# Shaping a nanobody against YheE

The starting design is a nanobody (VHH) modelled against YheE from Bacillaceae. Its CDR3 loop lies across the target's central tryptophan and a neighbouring helix, CDR1 sits alongside, and CDR2 meets a strand and the loop that follows. Every verdict on binding here is a prediction drawn from a computed structure, with nothing measured.

Target sequence, possibly one domain of the protein: MFSHFQYKSVGLKARKPKWEISFFYQGSYYRALYLHDGQFDWFEPAPPESEQEKLQSQIHELMLFHVYEK

Starting nanobody: EVQLVESGGGTVQPGGSLRLSCEVSGTTRPIVVMGWDRQAPGKQRELVATIFNDGRIDYADSVKGRFAISRDKDKNTVYLEMNNLKPEDTAVYYCDVFLFDRGRFRLDDSWGQGTQVTVSS

Backbone model:
């Protein structure tokens, strides 16, 4: 389970909307761009590859709740 | 199918004002982002103003302080109030929206046919 999920839209620099997201997971801080098509562009350090699918699924639900279906 | 209907364009003198409207119909998908782009002859299309469904607003530097974007969620309509217009504002203005497609889990953009704004003496 991760905590302190934050998101903010990227301004007029992008032709497609995207959000910068961040959270803490197992003592580490992670950041990514969340793209218009639901893909992630992770900043370094990225989460371990074996954990990314699970984390991304949870983040999708948060984006649905807070942003897409608000 | 989604339809965007722009209106409010025209010809005005420098210093004049126009109010553009864009009504989105034919969809039940959430409209996450609405905005206005413009394209002058021989130039690339540029973002002018953007409004997000949480109320966040961004403007291009060239229009900040002169243009105001707003939306009416009940009517699925976005407006662009343009004041103190300059010849360099002459362009075709396009309404641009991003709709959430739950089946594909992505945002899809739609845009209108455009409305001409001409600023000349």
């Amino acid at each position: 389970m991760f905590s302190h999920f934050q998101y903010k839209s990227v301004g007029l620099k992008a032709r497609k909307p995207k959000w910068e997201i961040s959270f803490f997971y197992q003592g580490s801080y992670y950041r990514a761009l969340y793209l218009h098509d639901g893909q992630f562009d992770w900043f370094e350090p990225a989460p371990p590859e074996s954990e990314q699918e699970k984390l991304q699924s949870q983040i999708h639900e948060l984006m649905l709740f807070h942003v897409y279906e608000k | 199918e989604v339809q965007l209907v722009e209106s409010g364009g025209g010809t005005v003198q420098p210093g004049g004002s126009l109010r553009l409207s864009c009504e989105v119909s034919g969809t039940t998908r959430p409209i996450v982002v609405m905005g206005w782009d413009r394209q002058a002859p021989g130039k690339q299309r540029e973002l002018v103003a953007t409004i997000f469904n949480d109320g966040r607003i961004d403007y291009a530097d060239s229009v900040k302080g002169r243009f105001a974007i707003s939306r009416d969620k009940d009517k699925n309509t976005v407006y662009l109030e343009m004041n103190n217009l300059k010849p360099e504002d002459t362009a075709v203005y396009y309404c641009d929206v991003f709709l959430f497609d739950r089946g594909r889990f992505r945002l899809d953009d739609s845009w209108g046919q455009g409305t001409q704004v001409t600023v000349s003496s």

Numbering runs sequentially along each chain, without an antibody scheme. Substituted residues are always the binder's, and the partners they touch are the target's. Each mutant is built on and compared with the running best, initially the starting design.

## CDR3 and CDR2 around the target's P17

Problem: Binder R102 forms a salt bridge with target E69, while L107 nestles against P17, W19, H36 and Y68 and shares a backbone hydrogen bond with H36. Could you tell me whether R102→I with L107→I improves affinity?

Solution: No, predicted affinity drops sharply, and the starting design stays. The mutant cannot be placed reliably. Losing the charge pair may hurt, as may isoleucine's earlier branching in a closely packed site.

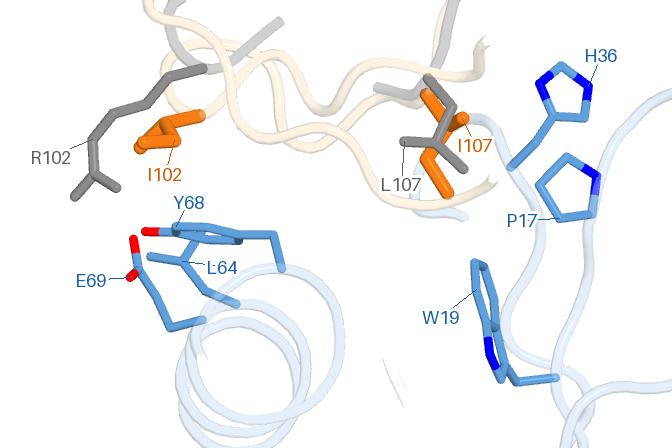
R102→I and L107→I near target P17, W19, H36, Y68 and E69, with old side chains gray, new ones orange and target residues blue. Throughout, dashed lines are the polar contacts of just the one model drawn; only those that persist from model to model count as bonds in the text.

Problem: Binder R56 hydrogen-bonds to target S9, and F98 rests on K16 and P17. Does R56→Y with F98→W help or harm binding?

Solution: It helps in the prediction, and both substitutions enter the running best. Y56 lies against S9 and G11, and W98 extends its reach to H36. Binder D58 gains a hydrogen bond to the L12 backbone, while binder D109 loses its salt bridge with K16. Broader aromatic packing plausibly explains the gain, though the credit cannot be divided.

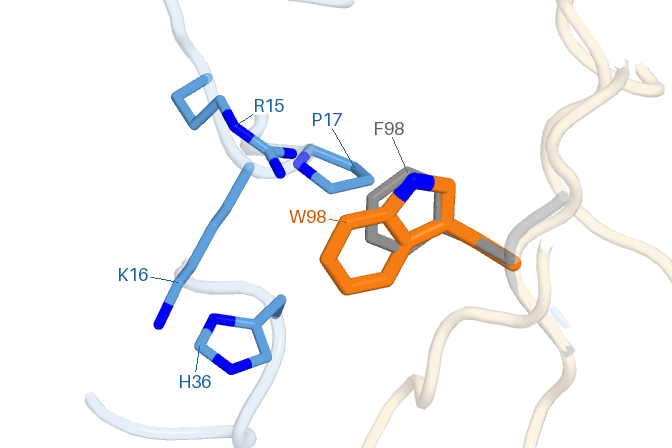
F98→W beside target R15, K16, P17 and H36.

## The aromatic patch and the helix

Problem: Binder V32 sits against target W19 and Y68, and D54 only grazes Y7, S9 and K70. After V32→T and D54→S, how well does the nanobody bind?

Solution: Much less well, by prediction, so neither is kept. No dependable binding arrangement emerges. Threonine may put an unwelcome hydroxyl against the aromatic rings, but the serine could also be responsible.

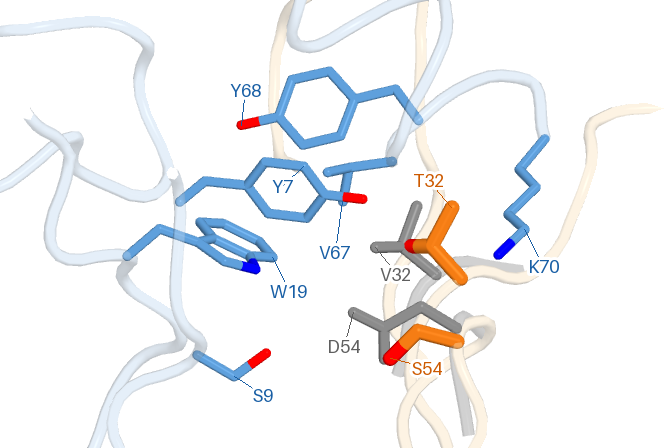
V32→T and D54→S laid onto the earlier design's pose, near target Y7, S9, W19 and Y68.

Problem: Binder N53 hydrogen-bonds to the backbone of target V67, and F105 leans on H60 and L64. Would you say N53→I with F105→N improves affinity?

Solution: No, computed affinity drops, and the running best stands. I53 touches V67 without the hydrogen bond, and N105 trades ring packing for a hydrogen bond to H60. Either exchange could be costly, since isoleucine's side chain cannot hydrogen-bond and asparagine covers a leucine poorly.

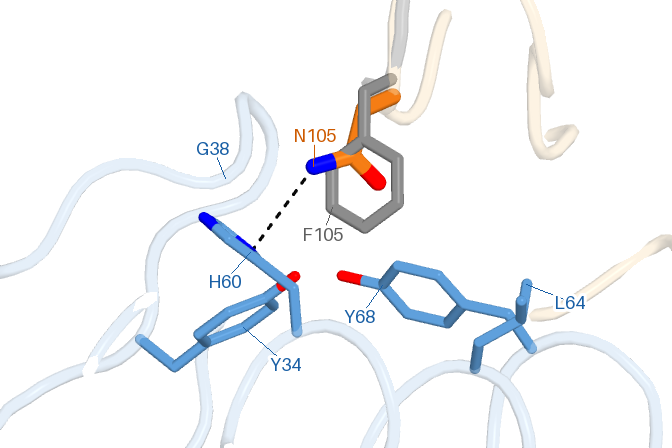
F105→N near target H60, L64 and Y68.

Problem: Binder D54 skims target Y7, S9 and K70, while F100 covers L64, Y68 and E69. Plainly, does D54→S with F100→T help or harm?

Solution: It harms predicted binding greatly and is dropped. The model finds no trustworthy placement. Removing a ring from the helix is a plausible cause, but D54→S has now appeared in two such mutants and remains a suspect.

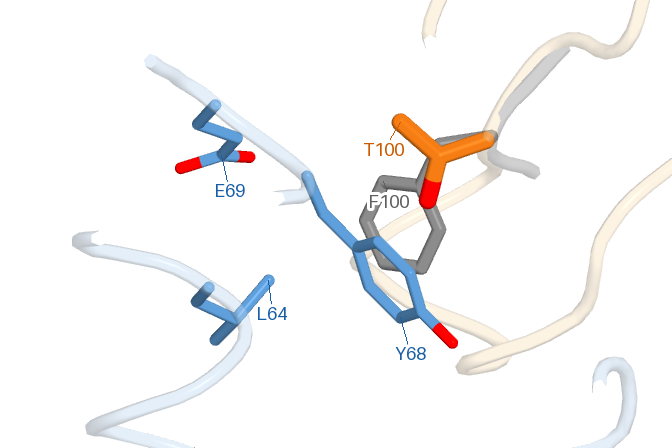
F100→T laid onto the earlier design's pose, beside target L64, Y68 and E69.

Problem: Binder P30 hardly reaches target Y68 and E69, and Y56 lies on S9 and G11. After P30→F and Y56→N, how well does the design bind?

Solution: It is expected to bind about as well as before, and the running best is unchanged. F30 settles against Y68 and E69, while N56 swaps packing for a hydrogen bond to S9. A gain and a loss may cancel, or both may matter little.

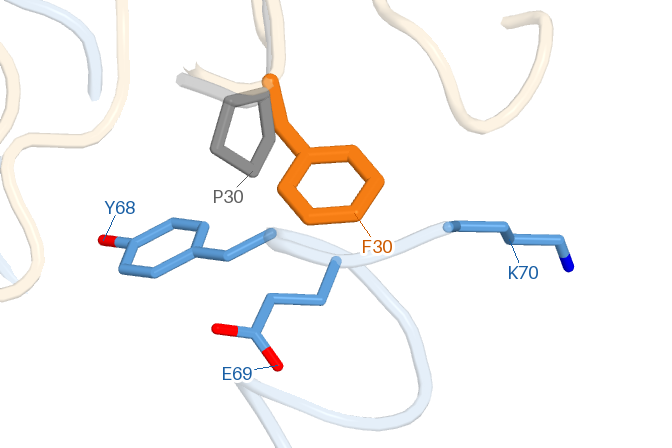
P30→F near target Y68, E69 and K70.

Problem: Binder V32 touches target W19 and Y68, and D109 now has no lasting partner. Can you tell whether V32→I with D109→E improves affinity?

Solution: Yes, modelled affinity improves, and both are carried forward. I32 meets the same rings, E109 has no stable contact, and binder R102 adds packing against E69. Isoleucine may fill the space more fully, but these contacts do not clearly explain the gain.

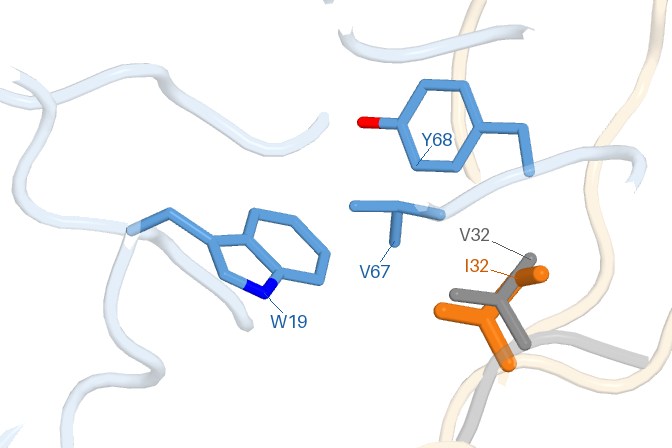
V32→I against target W19, V67 and Y68.

## Around the target's H36 and D37

Problem: Binder R106 hydrogen-bonds to target H36 and lies along D37, while E109 has no regular partner. Does R106→G with E109→Y help or harm binding?

Solution: It harms computed binding severely, so neither stays. G106 only brushes H36 and D37, and Y109 finds no partner, although binder F52 picks up P17. Glycine removes the side chain and may loosen the loop, but a cost from tyrosine cannot be excluded.

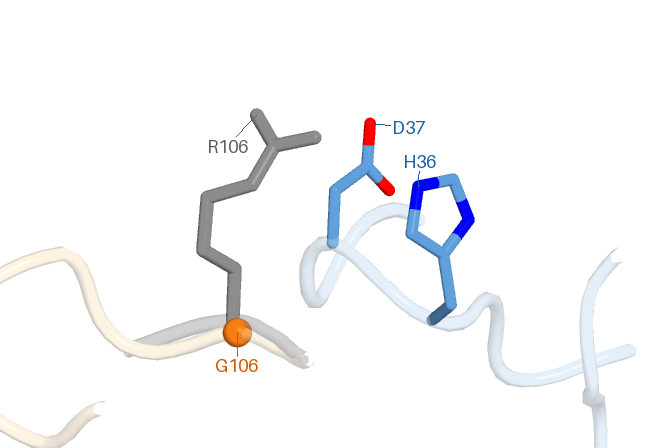
R106→G beside target H36 and D37.

Problem: Binder R106 engages target H36 and D37, and L107 fits among P17, W19, H36 and Y68. How well does the nanobody bind after R106→I and L107→M?

Solution: Far less well, the model predicts, and the pair is set aside. I106 keeps D37 but loses the hydrogen bond to H36, whereas M107 retains all of leucine's partners. The missing bond and positive charge are likely contributors, though methionine's flexibility could also count.

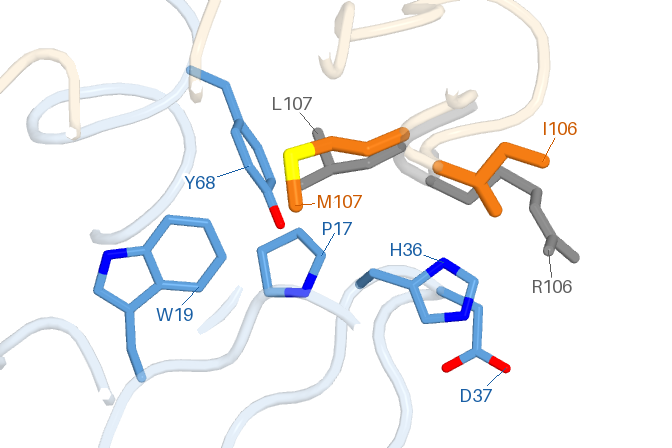
R106→I and L107→M among target P17, W19, H36, D37 and Y68.

Problem: Binder N53 hydrogen-bonds to the target's V67 backbone, and R106 to H36 while touching D37. Could you say whether N53→Y with R106→V improves affinity?

Solution: No, predicted affinity falls, and the running best holds. Y53 rests on V67 and V106 on D37, but both hydrogen bonds are gone. Packing alone seems a poor replacement at one or both sites.

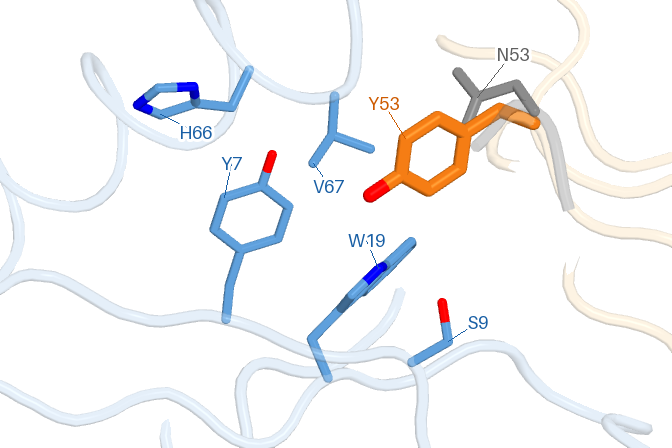
N53→Y near target Y7, W19, H66 and V67.

## The S9 strand, its adjoining loop and W19

Problem: Binder F52 presses on target S9 and W19, and R106 contacts H36 and D37. Is F52→Q with R106→K a help or a harm?

Solution: Neither, really: predicted binding is about level, and the pair is not adopted. Q52 hydrogen-bonds to S9, while K106 keeps the charge and the D37 contact but loses the bond to H36. The new bond may offset the lost one.

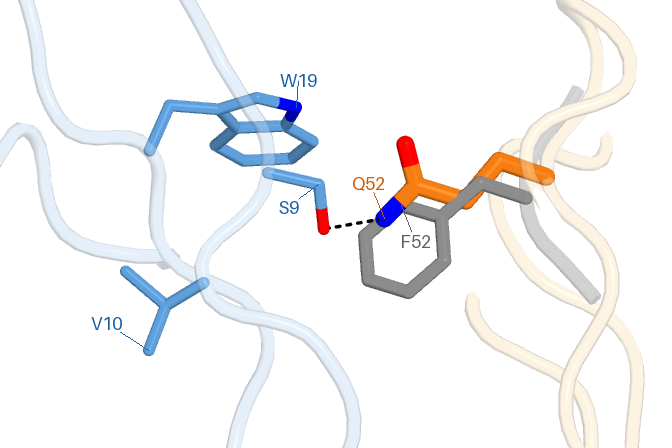
F52→Q beside target S9, V10 and W19.

Problem: Binder F52 covers target S9 and W19, and W98 spans K16, P17 and H36. After F52→T and W98→L, how well does the design bind?

Solution: It is predicted to bind far less well and is discarded. T52 makes no lasting contact, and L98 keeps only P17. Binder D96 gains a salt bridge with R15, but contacts with target G11 and L12 are lost. The smaller side chains probably leave this surface underfilled.

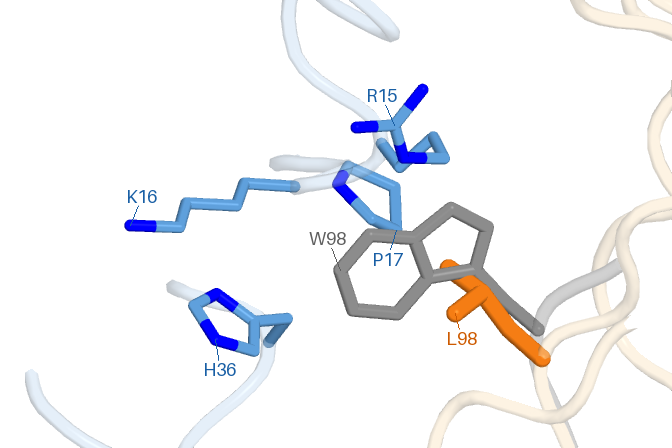
W98→L near target R15, K16, P17 and H36.

Problem: Binder I32 meets target W19 and Y68, and D54 now hydrogen-bonds to S9. Would you expect I32→W with D54→E to improve affinity?

Solution: No, modelled affinity drops steeply, and neither is retained. W32 touches W19, Y34, M63, L64, V67 and Y68, while E54 rests on Y7 and V67 and hydrogen-bonds to S9 and W19. Yet binder F100 loses Y68 and E69, suggesting that the added bulk displaces useful packing.

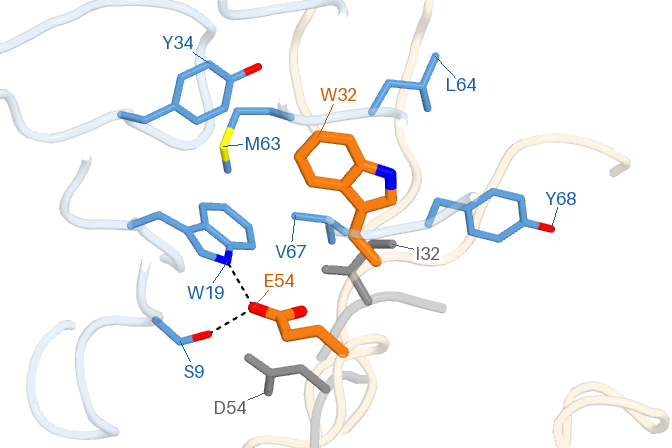
I32→W and D54→E among target S9, W19, Y34, L64, V67 and Y68.

Problem: Binder F52 lies against target S9 and W19, and W98 against K16, P17 and H36. Put simply, does F52→M with W98→L help or harm?

Solution: It harms predicted binding greatly, leaving the running best in place. The nanobody shifts, with M52 on L12 and P17 and L98 on R15, while binder I32 loses W19 and Y56 loses S9. One or both aromatic rings may be needed to hold the original orientation.

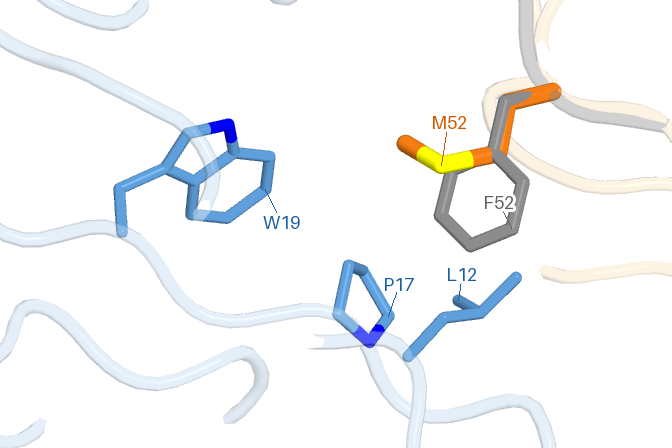
F52→M near target L12, P17 and W19, with the old binder laid onto the new pose.

Problem: Binder I32 contacts target W19 and Y68, and F52 contacts S9 and W19. After I32→V and F52→Q, how well does the nanobody bind?

Solution: Better than before, by prediction, making this the running best. V32 touches only Y68, while Q52 lies against W19 and hydrogen-bonds to both it and S9. Binder N53 gains a bond to the K70 backbone, and D54 one to Y7. This polar network may explain the gain. It seems to depend on context, since glutamine brought no net benefit alongside binder I32 and K106.

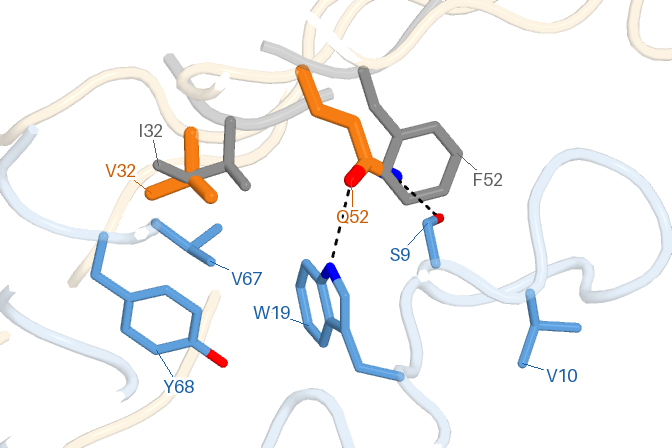
I32→V and F52→Q near target S9, W19, V67 and Y68.

Problem: Binder V32 rests on target Y68, and D54 hydrogen-bonds to Y7. Could you tell me whether V32→W with D54→W improves affinity?

Solution: No, computed affinity falls sharply, and both are dropped. W32 reaches W19, V67 and Y68, but W54 finds no stable partner. Binder Q52 loses its bond to S9, and binder L47 and T50 lose L12. Large rings probably disturb the fit of their neighbours.

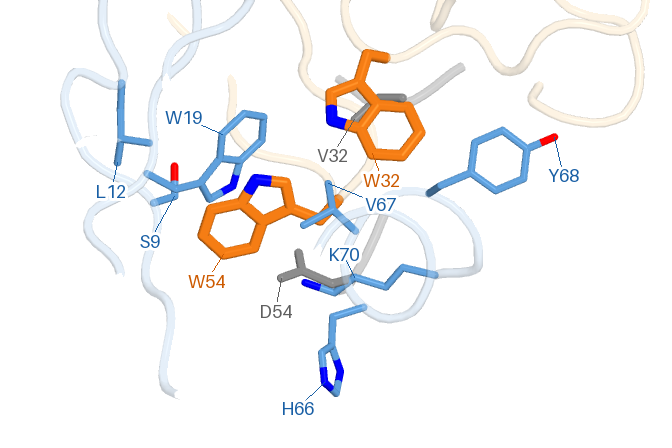
V32→W and D54→W among target S9, L12, W19, V67 and Y68.

Problem: Binder D58 touches target G11 and L12 and hydrogen-bonds to the L12 backbone, while W98 covers K16, P17 and H36. Does D58→S with W98→L help or harm binding?

Solution: It harms modelled binding badly and is not kept. S58 merely grazes L12 and K13, L98 holds only P17, and binder Q52 loses its bond to W19. Both shorter residues likely loosen the hold on the target's loop. Every mutant with W98→L fares far worse, although none tests it alone.

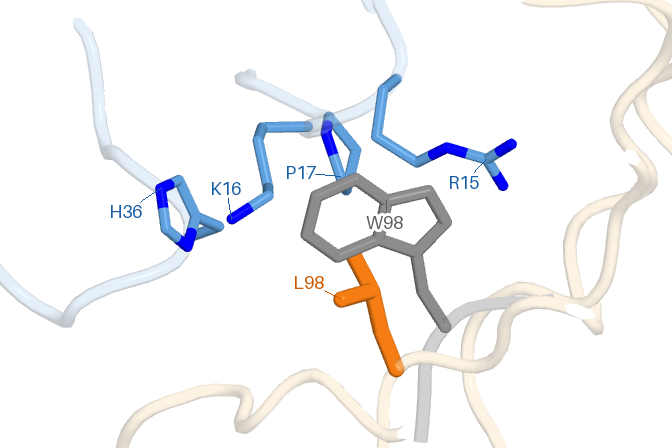
W98→L beside target R15, K16, P17 and H36.

## The whole interface

The overall best carries F52→Q, R56→Y, F98→W and D109→E, with position 32 back to valine. It is predicted to bind far better than the start, through a confidently modelled interface.

Final nanobody: EVQLVESGGGTVQPGGSLRLSCEVSGTTRPIVVMGWDRQAPGKQRELVATIQNDGYIDYADSVKGRFAISRDKDKNTVYLEMNNLKPEDTAVYYCDVWLFDRGRFRLDESWGQGTQVTVSS

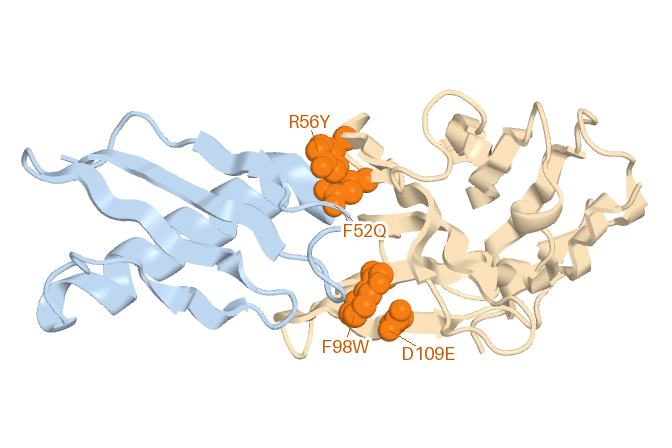
The final complex, with the target pale blue, the binder pale orange and side chains that differ from the start as orange spheres.

The predictions favor a hydrophobic CDR3 core: tryptophan at 98 over target K16, P17 and H36, phenylalanines at 100 and 105 on the helix, and leucine at 107 beside W19 and Y68. Around it, they favor arginine at 106 for target H36 and D37, and complementary charges, with binder R102 facing E69 and binder D96 and E109 facing R15.

In CDR2 they favor hydrogen-bonding side chains, namely Q52, N53, D54 and D58, with Y56 lying over target S9 and G11. Binder position 32 suits a modest aliphatic residue, valine or isoleucine.

Because the substitutions come in pairs, each preference is an inference. With that caution, the predictions favor avoiding tryptophan at 32, leucine at 98, uncharged residues at 106 and replacements for D54, along with any added bulk that wins new contacts by displacing established ones.